Scientist: The target is a bAvd-like domain-containing protein from the unclassified Parcubacteria group.

Target sequence: MTPPDKTPSVILKIRLLHKELYTIGHKLSKRDKLGIHASVEKCCLELFSMVIAAAFTHRQDKNKIVLLKTARVRCEMLANLMRTEHELGIIAEETYLHISSQMVGIGKDLNGWITYQTQKKS

Starting minibinder: MSVEEKAAAIINQYAPPEPDVEKIEREIKEFVASGKSKEERRAIVAALRKAAPKWAFVLYLFGDLKTIKKKEEIVYRLPELLDELYDEA

The predicted pose of the binder on its target:
């Protein structure tokens, strides 16, 4: 059984995803790298920044849940952009499925955090 | 030095490879305690909260995985300390 401190945080998961997306960008045509894939990287960095900000927002501050829900929307936007890259033939199916798996994990972590934040009473 | 500048200076002590976490936490507690009213103490916590995401962003964006894994406990400890100090103010 892996100790809890060896399970990647959602912040680390998003950083690792960003690193993979950046690496994918090097393999793309200049048009795609500077076009749709630039939007992918920007969306990922925005998600990253929102989750970090949420981590340091007071547990009872109403802005914390807003940040987390906004991050969840950014995660969905990122998934839609990656689907579009796959549909346009910009990335291979294997790459898309790999990235999609990581985004599902991040989405589940954000959903769990939102649920905890919404239901916390003590 | 402004509250914001002092808060940033204290948070930046986490930057070295082997930060003295206990010392930094004592400095945070002392800084918050120096506020003369509930409002002042909460303003100091707010300044610390403003500085902390900047430190974390630099850690995660520019740090290697070994450094990130080593310091990530700070990312969990610091918000809890700040929440406690805010609540106790």
């Amino acid at each position: 059984m892996t100790p809890p401190d060896k399970t990647p945080s959602v912040i680390l998961k998003i950083r690792l995803l960003h690193k993979e997306l950046y690496t994918i960008g090097h393999k793309l045509s200049k048009r795609d790298k500077l076009g749709i894939h630039a939007s992918v990287e920007k969306c990922c960095l925005e998600l990253f920044s929102m989750v970090i900000a949420a981590a340091f927002t007071h547990r009872q501050d109403k802005n914390k849940i807003v940040l987390l829900k906004t991050a969840r929307v950014r995660c969905e936007m990122l998934a839609n952009l990656m689907r579009t890259e796959h549909e346009l033939g910009i990335i291979a199916e294997e790459t898309y499925l790999h990235i999609s798996s990581q985004m599902v994990g991040i989405g589940k972590d954000l959903n769990g955090w939102i649920t905890y934040q919404t239901q916390k009473k003590s | 030095m402004s509250v914001e500048e002092k808060a940033a200076a204290i948070i930046n002590q986490y930057a070295p490879p082997e930060p003295d976490v206990e010392k930094i936490e004592r400095e945070i507690k002392e800084f918050v305690a120096s506020g003369k009213s509930k409002e002042e103490r909460r303003a100091i916590v707010a300044a610390l909260r403003k500085a902390a995401p900047k430190w974390a962003f630099v850690l995660y964006l520019f740090g290697d995985l070994k450094t990130i894994k080593k310091k990530e406990e700070i990312v969990y400890r610091l918000p809890e300390l700040l929440d406690e100090l805010y609540d106790e103010a």

Colleague: Every structure and binding effect here is a computed prediction, not a measurement.

Scientist: Do the binder replacements L78Y and Y86N strengthen or weaken the complex?

Colleague: They weaken it greatly in the prediction, leaving its arrangement uncertain. In the binder's fourth helix, L78 rests against target F56 and Y86 against target H58. A bulkier side chain at 78 or a lost ring at 86 could disturb that fit.

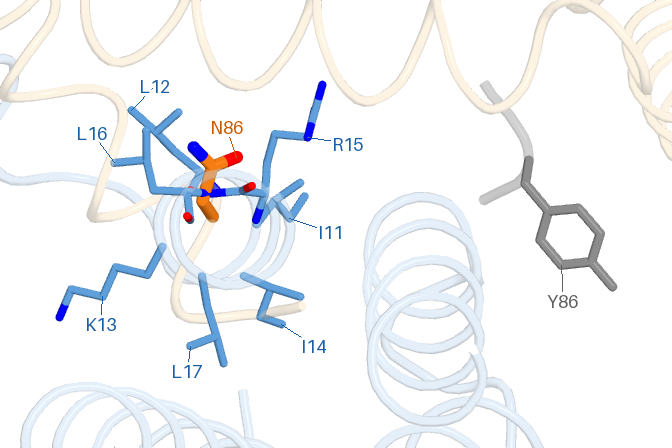
Y86N laid onto the earlier pose, with target L12, K13 and R15; old side chains are gray, new ones orange and target residues blue. Each close-up shows one of several predicted models, with close polar atoms joined by dashes; some don't hold up in repeat predictions, and the text doesn't count them.

Scientist: Describe the change in predicted affinity from Y76M, L78R and D83S.

Colleague: It falls sharply, with no reliable placement. Y76 only grazes target S9, but arginine brings charge to the nonpolar contact with target F56, and serine cannot keep D83's salt bridge to target R59. Either could be costly.

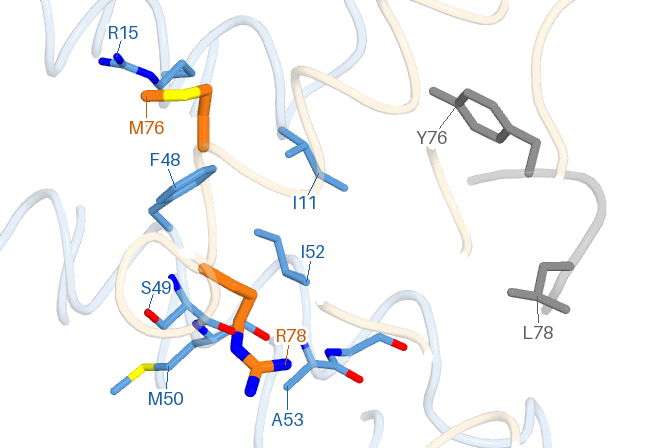
Y76M and L78R laid onto the earlier pose, with target F48, S49 and I52.

Scientist: Would R49M, A52V and Y86H hurt the binder's grip?

Colleague: Yes, badly, and the predicted pose is doubtful. R49, in the third helix, and Y86 both touch target H58, while A52 meets target F56. Branched valine may crowd that ring, though its effect isn't isolated.

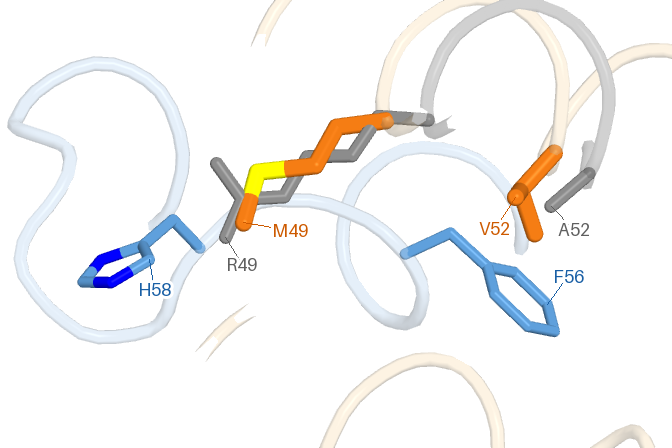
R49M and A52V, with target F56 and H58.

Scientist: Do L61P, E84G and Y86T make the complex stronger or weaker?

Colleague: Much weaker, by prediction, with no dependable pose. L61's backbone hydrogen-bonds to target R15, E84 brushes target R59, and Y86 contacts target H58. Proline and glycine both tend to destabilize helices, which may undermine these contacts.

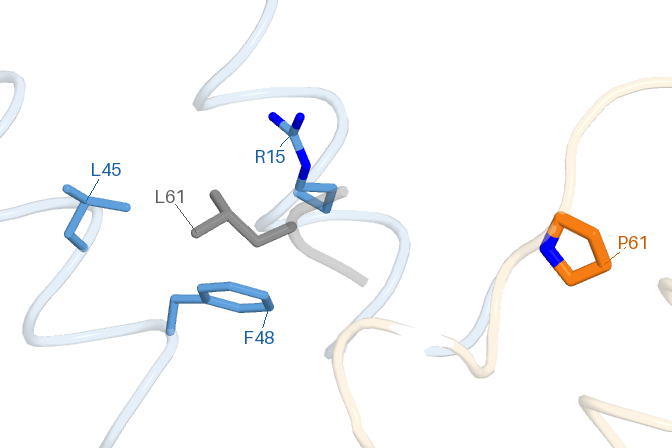
L61P laid onto the earlier pose, with target R15, L45 and F48.

Scientist: How does predicted affinity respond to P53R, E72G and D87S?

Colleague: It drops steeply, and the docking is unclear. P53 lies against target F56, an awkward place for a long, charged arginine. Glycine cannot make E72's hydrogen bond to target S9. D87 hydrogen-bonds to target H58 and pairs with target R59, and serine lacks its charge.

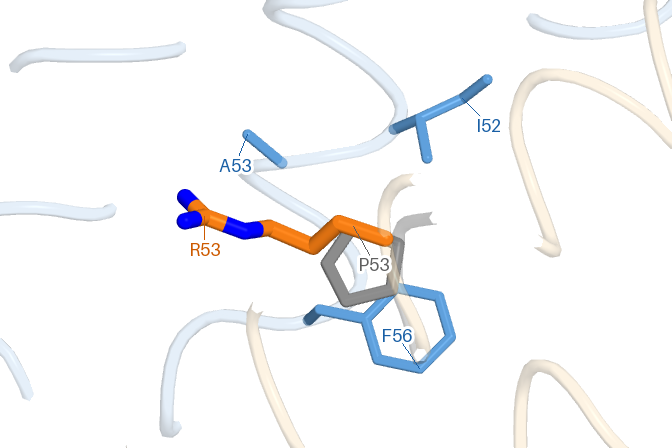
P53R, with target I52, A53 and F56.

Scientist: Would A56L and Y86L loosen the binder's hold?

Colleague: Yes, the predicted hold is far weaker and the pose uncertain. Binder A56 sits against target F56, where leucine may be too long. Leucine at 86 also removes the ring beside target H58.

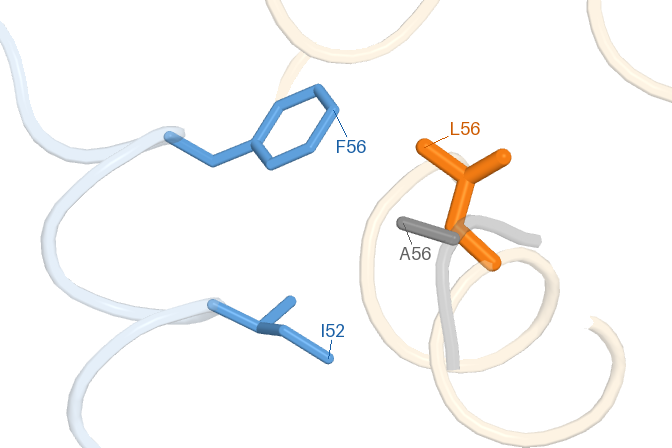
A56L, with target I52 and F56.

Scientist: Do E84W and D87E strengthen or weaken the complex?

Colleague: They are predicted to weaken it severely, with no trustworthy pose. Tryptophan adds bulk where E84 skims target R59. Glutamate keeps D87's charge, but its extra length might misalign the bonds to target H58 and R59.

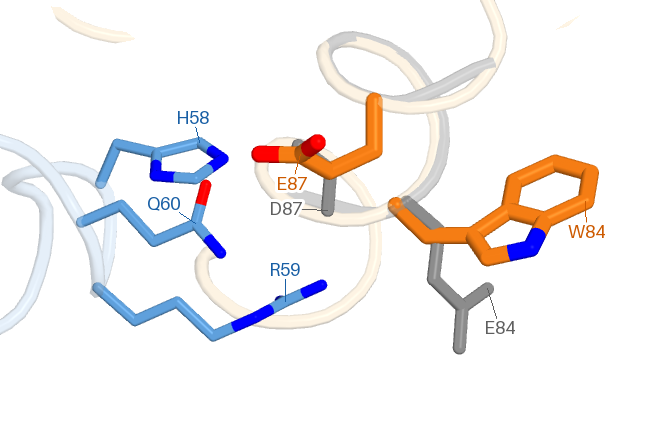
D87E and E84W laid onto the earlier pose, with target H58, R59 and Q60.

Scientist: Describe what Y60V and Y86F do to predicted affinity.

Colleague: It plunges, and the binder's position is unresolved. Y60 spans target I11, L12 and F48, and its backbone bonds to target R15. Valine is probably too small to cover that nonpolar patch. Y86F removes only a hydroxyl near target H58, though it may contribute.

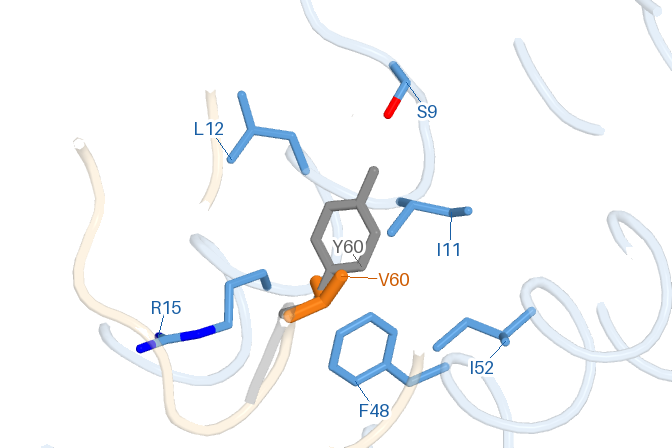
Y60V, with target I11, L12, R15 and F48.

Scientist: Would A56V and L78F hurt the grip?

Colleague: Yes, predicted binding is far weaker. V56 reaches target I52 as well as F56, and F78 still meets target F56. But the fourth helix loses E72's bond to target S9, P79's contact with target A55 and D83's bond to the target R59 backbone. The combined bulk may displace that helix.

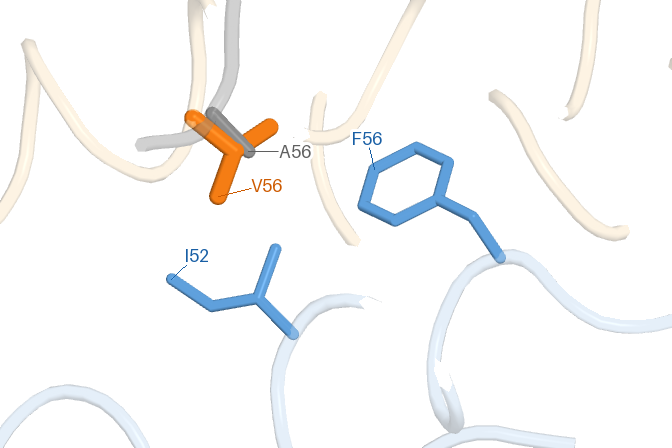
A56V, with target I52 and F56.

Scientist: Is the complex stronger or weaker with E72K and D87N?

Colleague: Far weaker in the prediction, with its geometry in doubt. Lysine reverses the charge of the residue bonding to target S9. Asparagine could still hydrogen-bond to target H58, but cannot form D87's salt bridge with target R59.

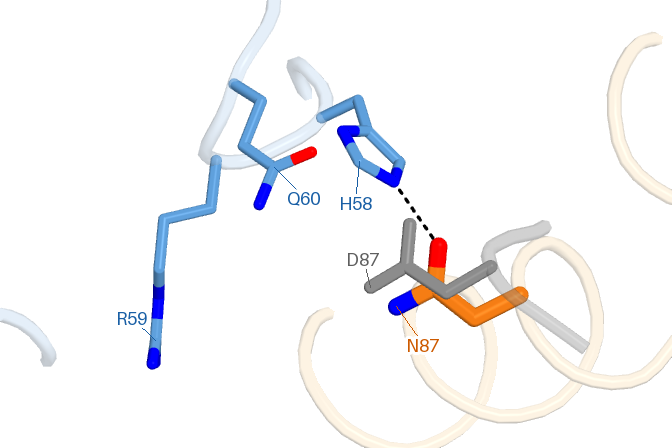
D87N, with target H58, R59 and Q60.

Scientist: What happens to predicted affinity with A52G and Y86D?

Colleague: It rises, and this becomes the working design. G52 now only grazes target F56, D86 keeps the contact with target H58, and R49 gains a hydrogen bond to the target F56 backbone. Glycine may make room, or aspartate may suit the neighborhood of target H58 and R59. Evidently 86 needs no ring.

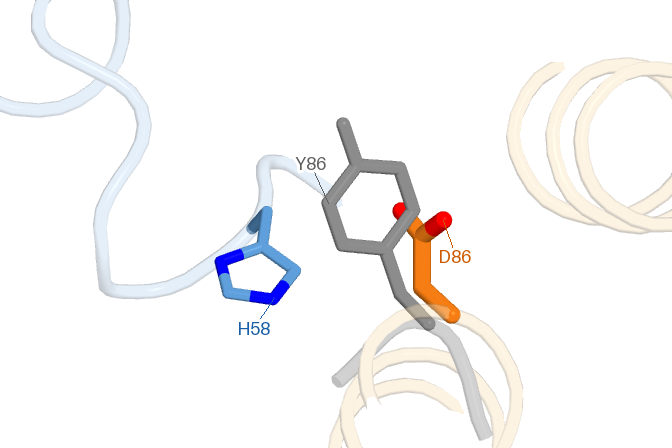
Y86D, with target H58.

Scientist: Would G52A and P79A hurt the working design's grip?

Colleague: No, predicted binding holds about steady, and neither replacement is kept. A52 regains contact with target F56, while A79 touches that ring but loses target A55. V75 picks up target F56, and Y76 target P4. These shifts may offset each other, and glycine at 52 seems dispensable.

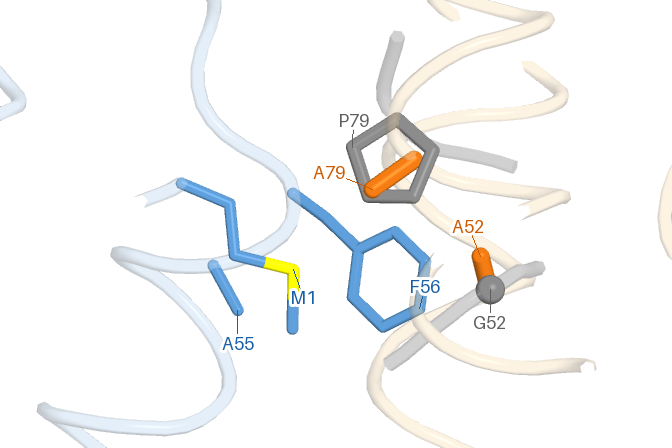
P79A and G52A, with target A55 and F56.

Scientist: Do A56S, F57D and L61T strengthen or weaken the complex?

Colleague: They weaken it drastically in the prediction, and no pose is convincing. A56 meets target F56, F57 covers target F48 and I52, and L61 touches target F48. All become polar, and burying aspartate against that oily surface is probably especially costly.

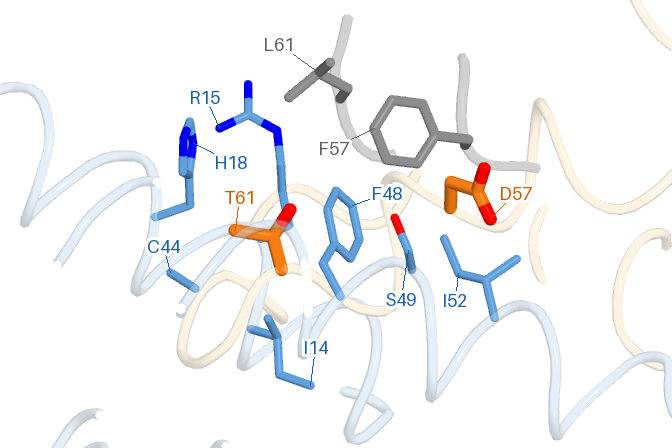
F57D and L61T laid onto the earlier pose, with target F48, S49 and I52.

Scientist: Describe the change in predicted affinity from F57L and D83W.

Colleague: It falls a long way, with the placement uncertain. Leucine offers target F48 and I52 less surface than F57 does. D83 touches target H58 and bonds to both the backbone and the charged side chain of target R59, a role bulky, neutral tryptophan is unlikely to fill.

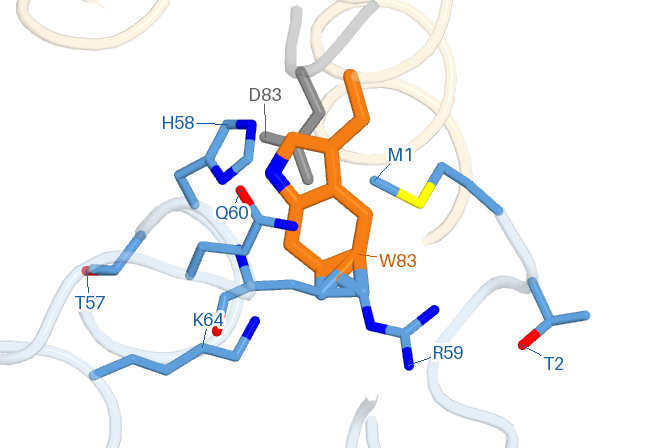
D83W, with target H58, R59 and Q60.

Scientist: Would P53A and A56V hurt the binder's hold?

Colleague: No, predicted binding improves greatly, and both enter the working design. Both positions keep touching target F56, and V56 adds target I52. F57 gains target S49 and L61 gains target H18 and L45, although E72's bond to target S9 goes. Removing proline may let the third helix settle closer. Valine fares poorly alongside L78F, so its value seems to depend on its surroundings.

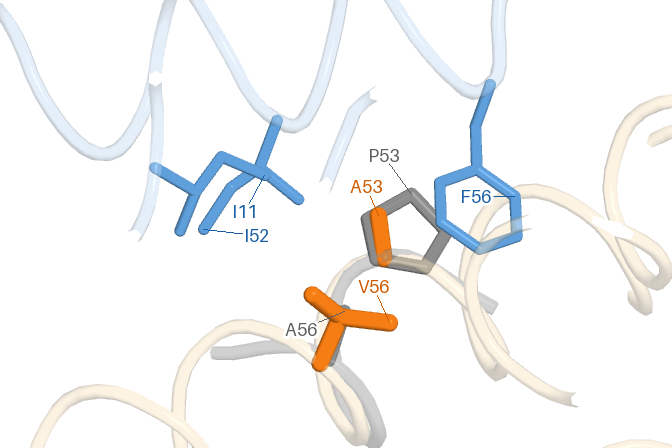
A56V and P53A, with target I11, I52 and F56.

Scientist: Do K6R, L61F and E80L strengthen or weaken the complex?

Colleague: They strengthen it in the prediction, and all join the working design. R6, in the first helix, makes no lasting target contact. F61 keeps leucine's contacts with target H18, L45 and F48, and adds packing and a backbone hydrogen bond with target R15. L80 reaches target P4, where glutamate had no steady partner.

Nearby, F57 trades target S49 for L45, I68 trades target R15 for L12, Y76 gains target D5, and G63 loses its backbone bond to target R15. Broader nonpolar coverage plausibly helps, but no replacement can take sole credit.

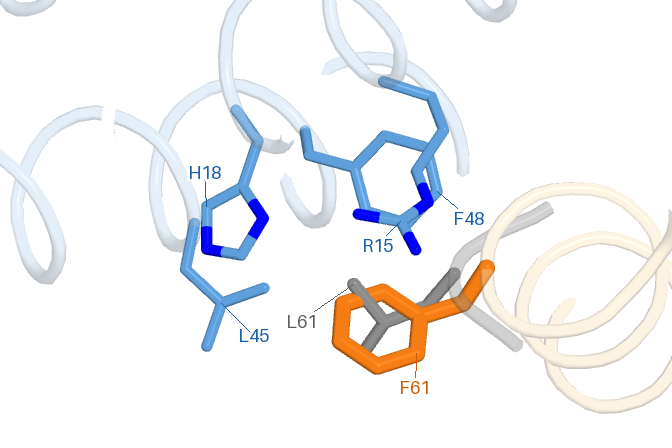
L61F, with target R15, H18, L45 and F48.

Scientist: How does predicted affinity change with F57L, Y60H and L80A?

Colleague: It falls sharply, so the working design stays. L57 loses target L45, H60 loses target P8 and L12, and A80 no longer reaches target P4. F61 lets go of target R15 and I68 of target L12, while G63 and I68 return to target R15. The smaller side chains probably leave the nonpolar surface underfilled.

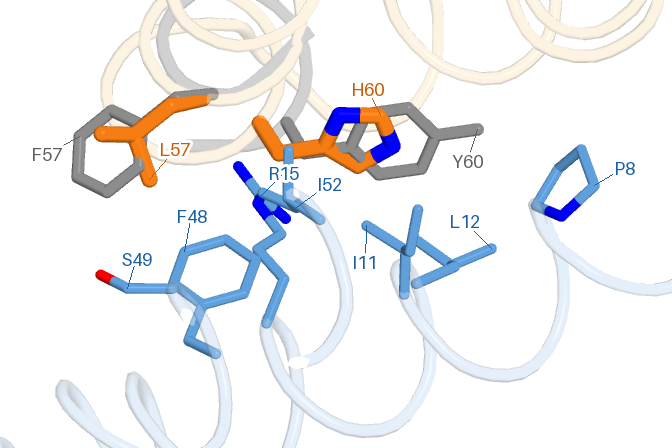
Y60H and F57L, with target P8, L12, F48 and I52.

Scientist: Which design is best overall?

Colleague: The one carrying K6R, A52G, P53A, A56V, L61F, E80L and Y86D. Its predicted binding is far better than the start's, and its interface is modelled with confidence.

Final sequence: MSVEERAAAIINQYAPPEPDVEKIEREIKEFVASGKSKEERRAIVAALRKAGAKWVFVLYFFGDLKTIKKKEEIVYRLPLLLDELDDEA

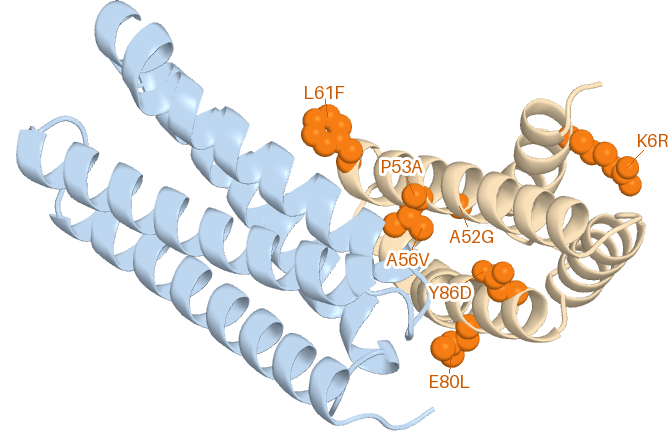
The final complex, with the target pale blue, the binder pale orange and side chains that differ from the start as orange spheres.

Scientist: What does this target want from a binder?

Colleague: The predictions favor aromatic side chains at binder positions 57, 60 and 61, covering target P8, I11, L12, L45, F48 and I52, with backbone hydrogen bonds from 60 and 61 to target R15. Around target F56 they favor compact nonpolar residues, A53 and V56, supported by L78 and P79, with R49 bonding to the target backbone. Y76 and L80 extend the contact to target P4. At the target's H58 and R59 loop, they favor aspartates at binder 83, 86 and 87.

They argue against shrinking the aromatics or making them polar, putting charge or much extra bulk against target F56, and replacing binder D83 or D87. Since the replacements all come in groups, these preferences remain inferences for any single position.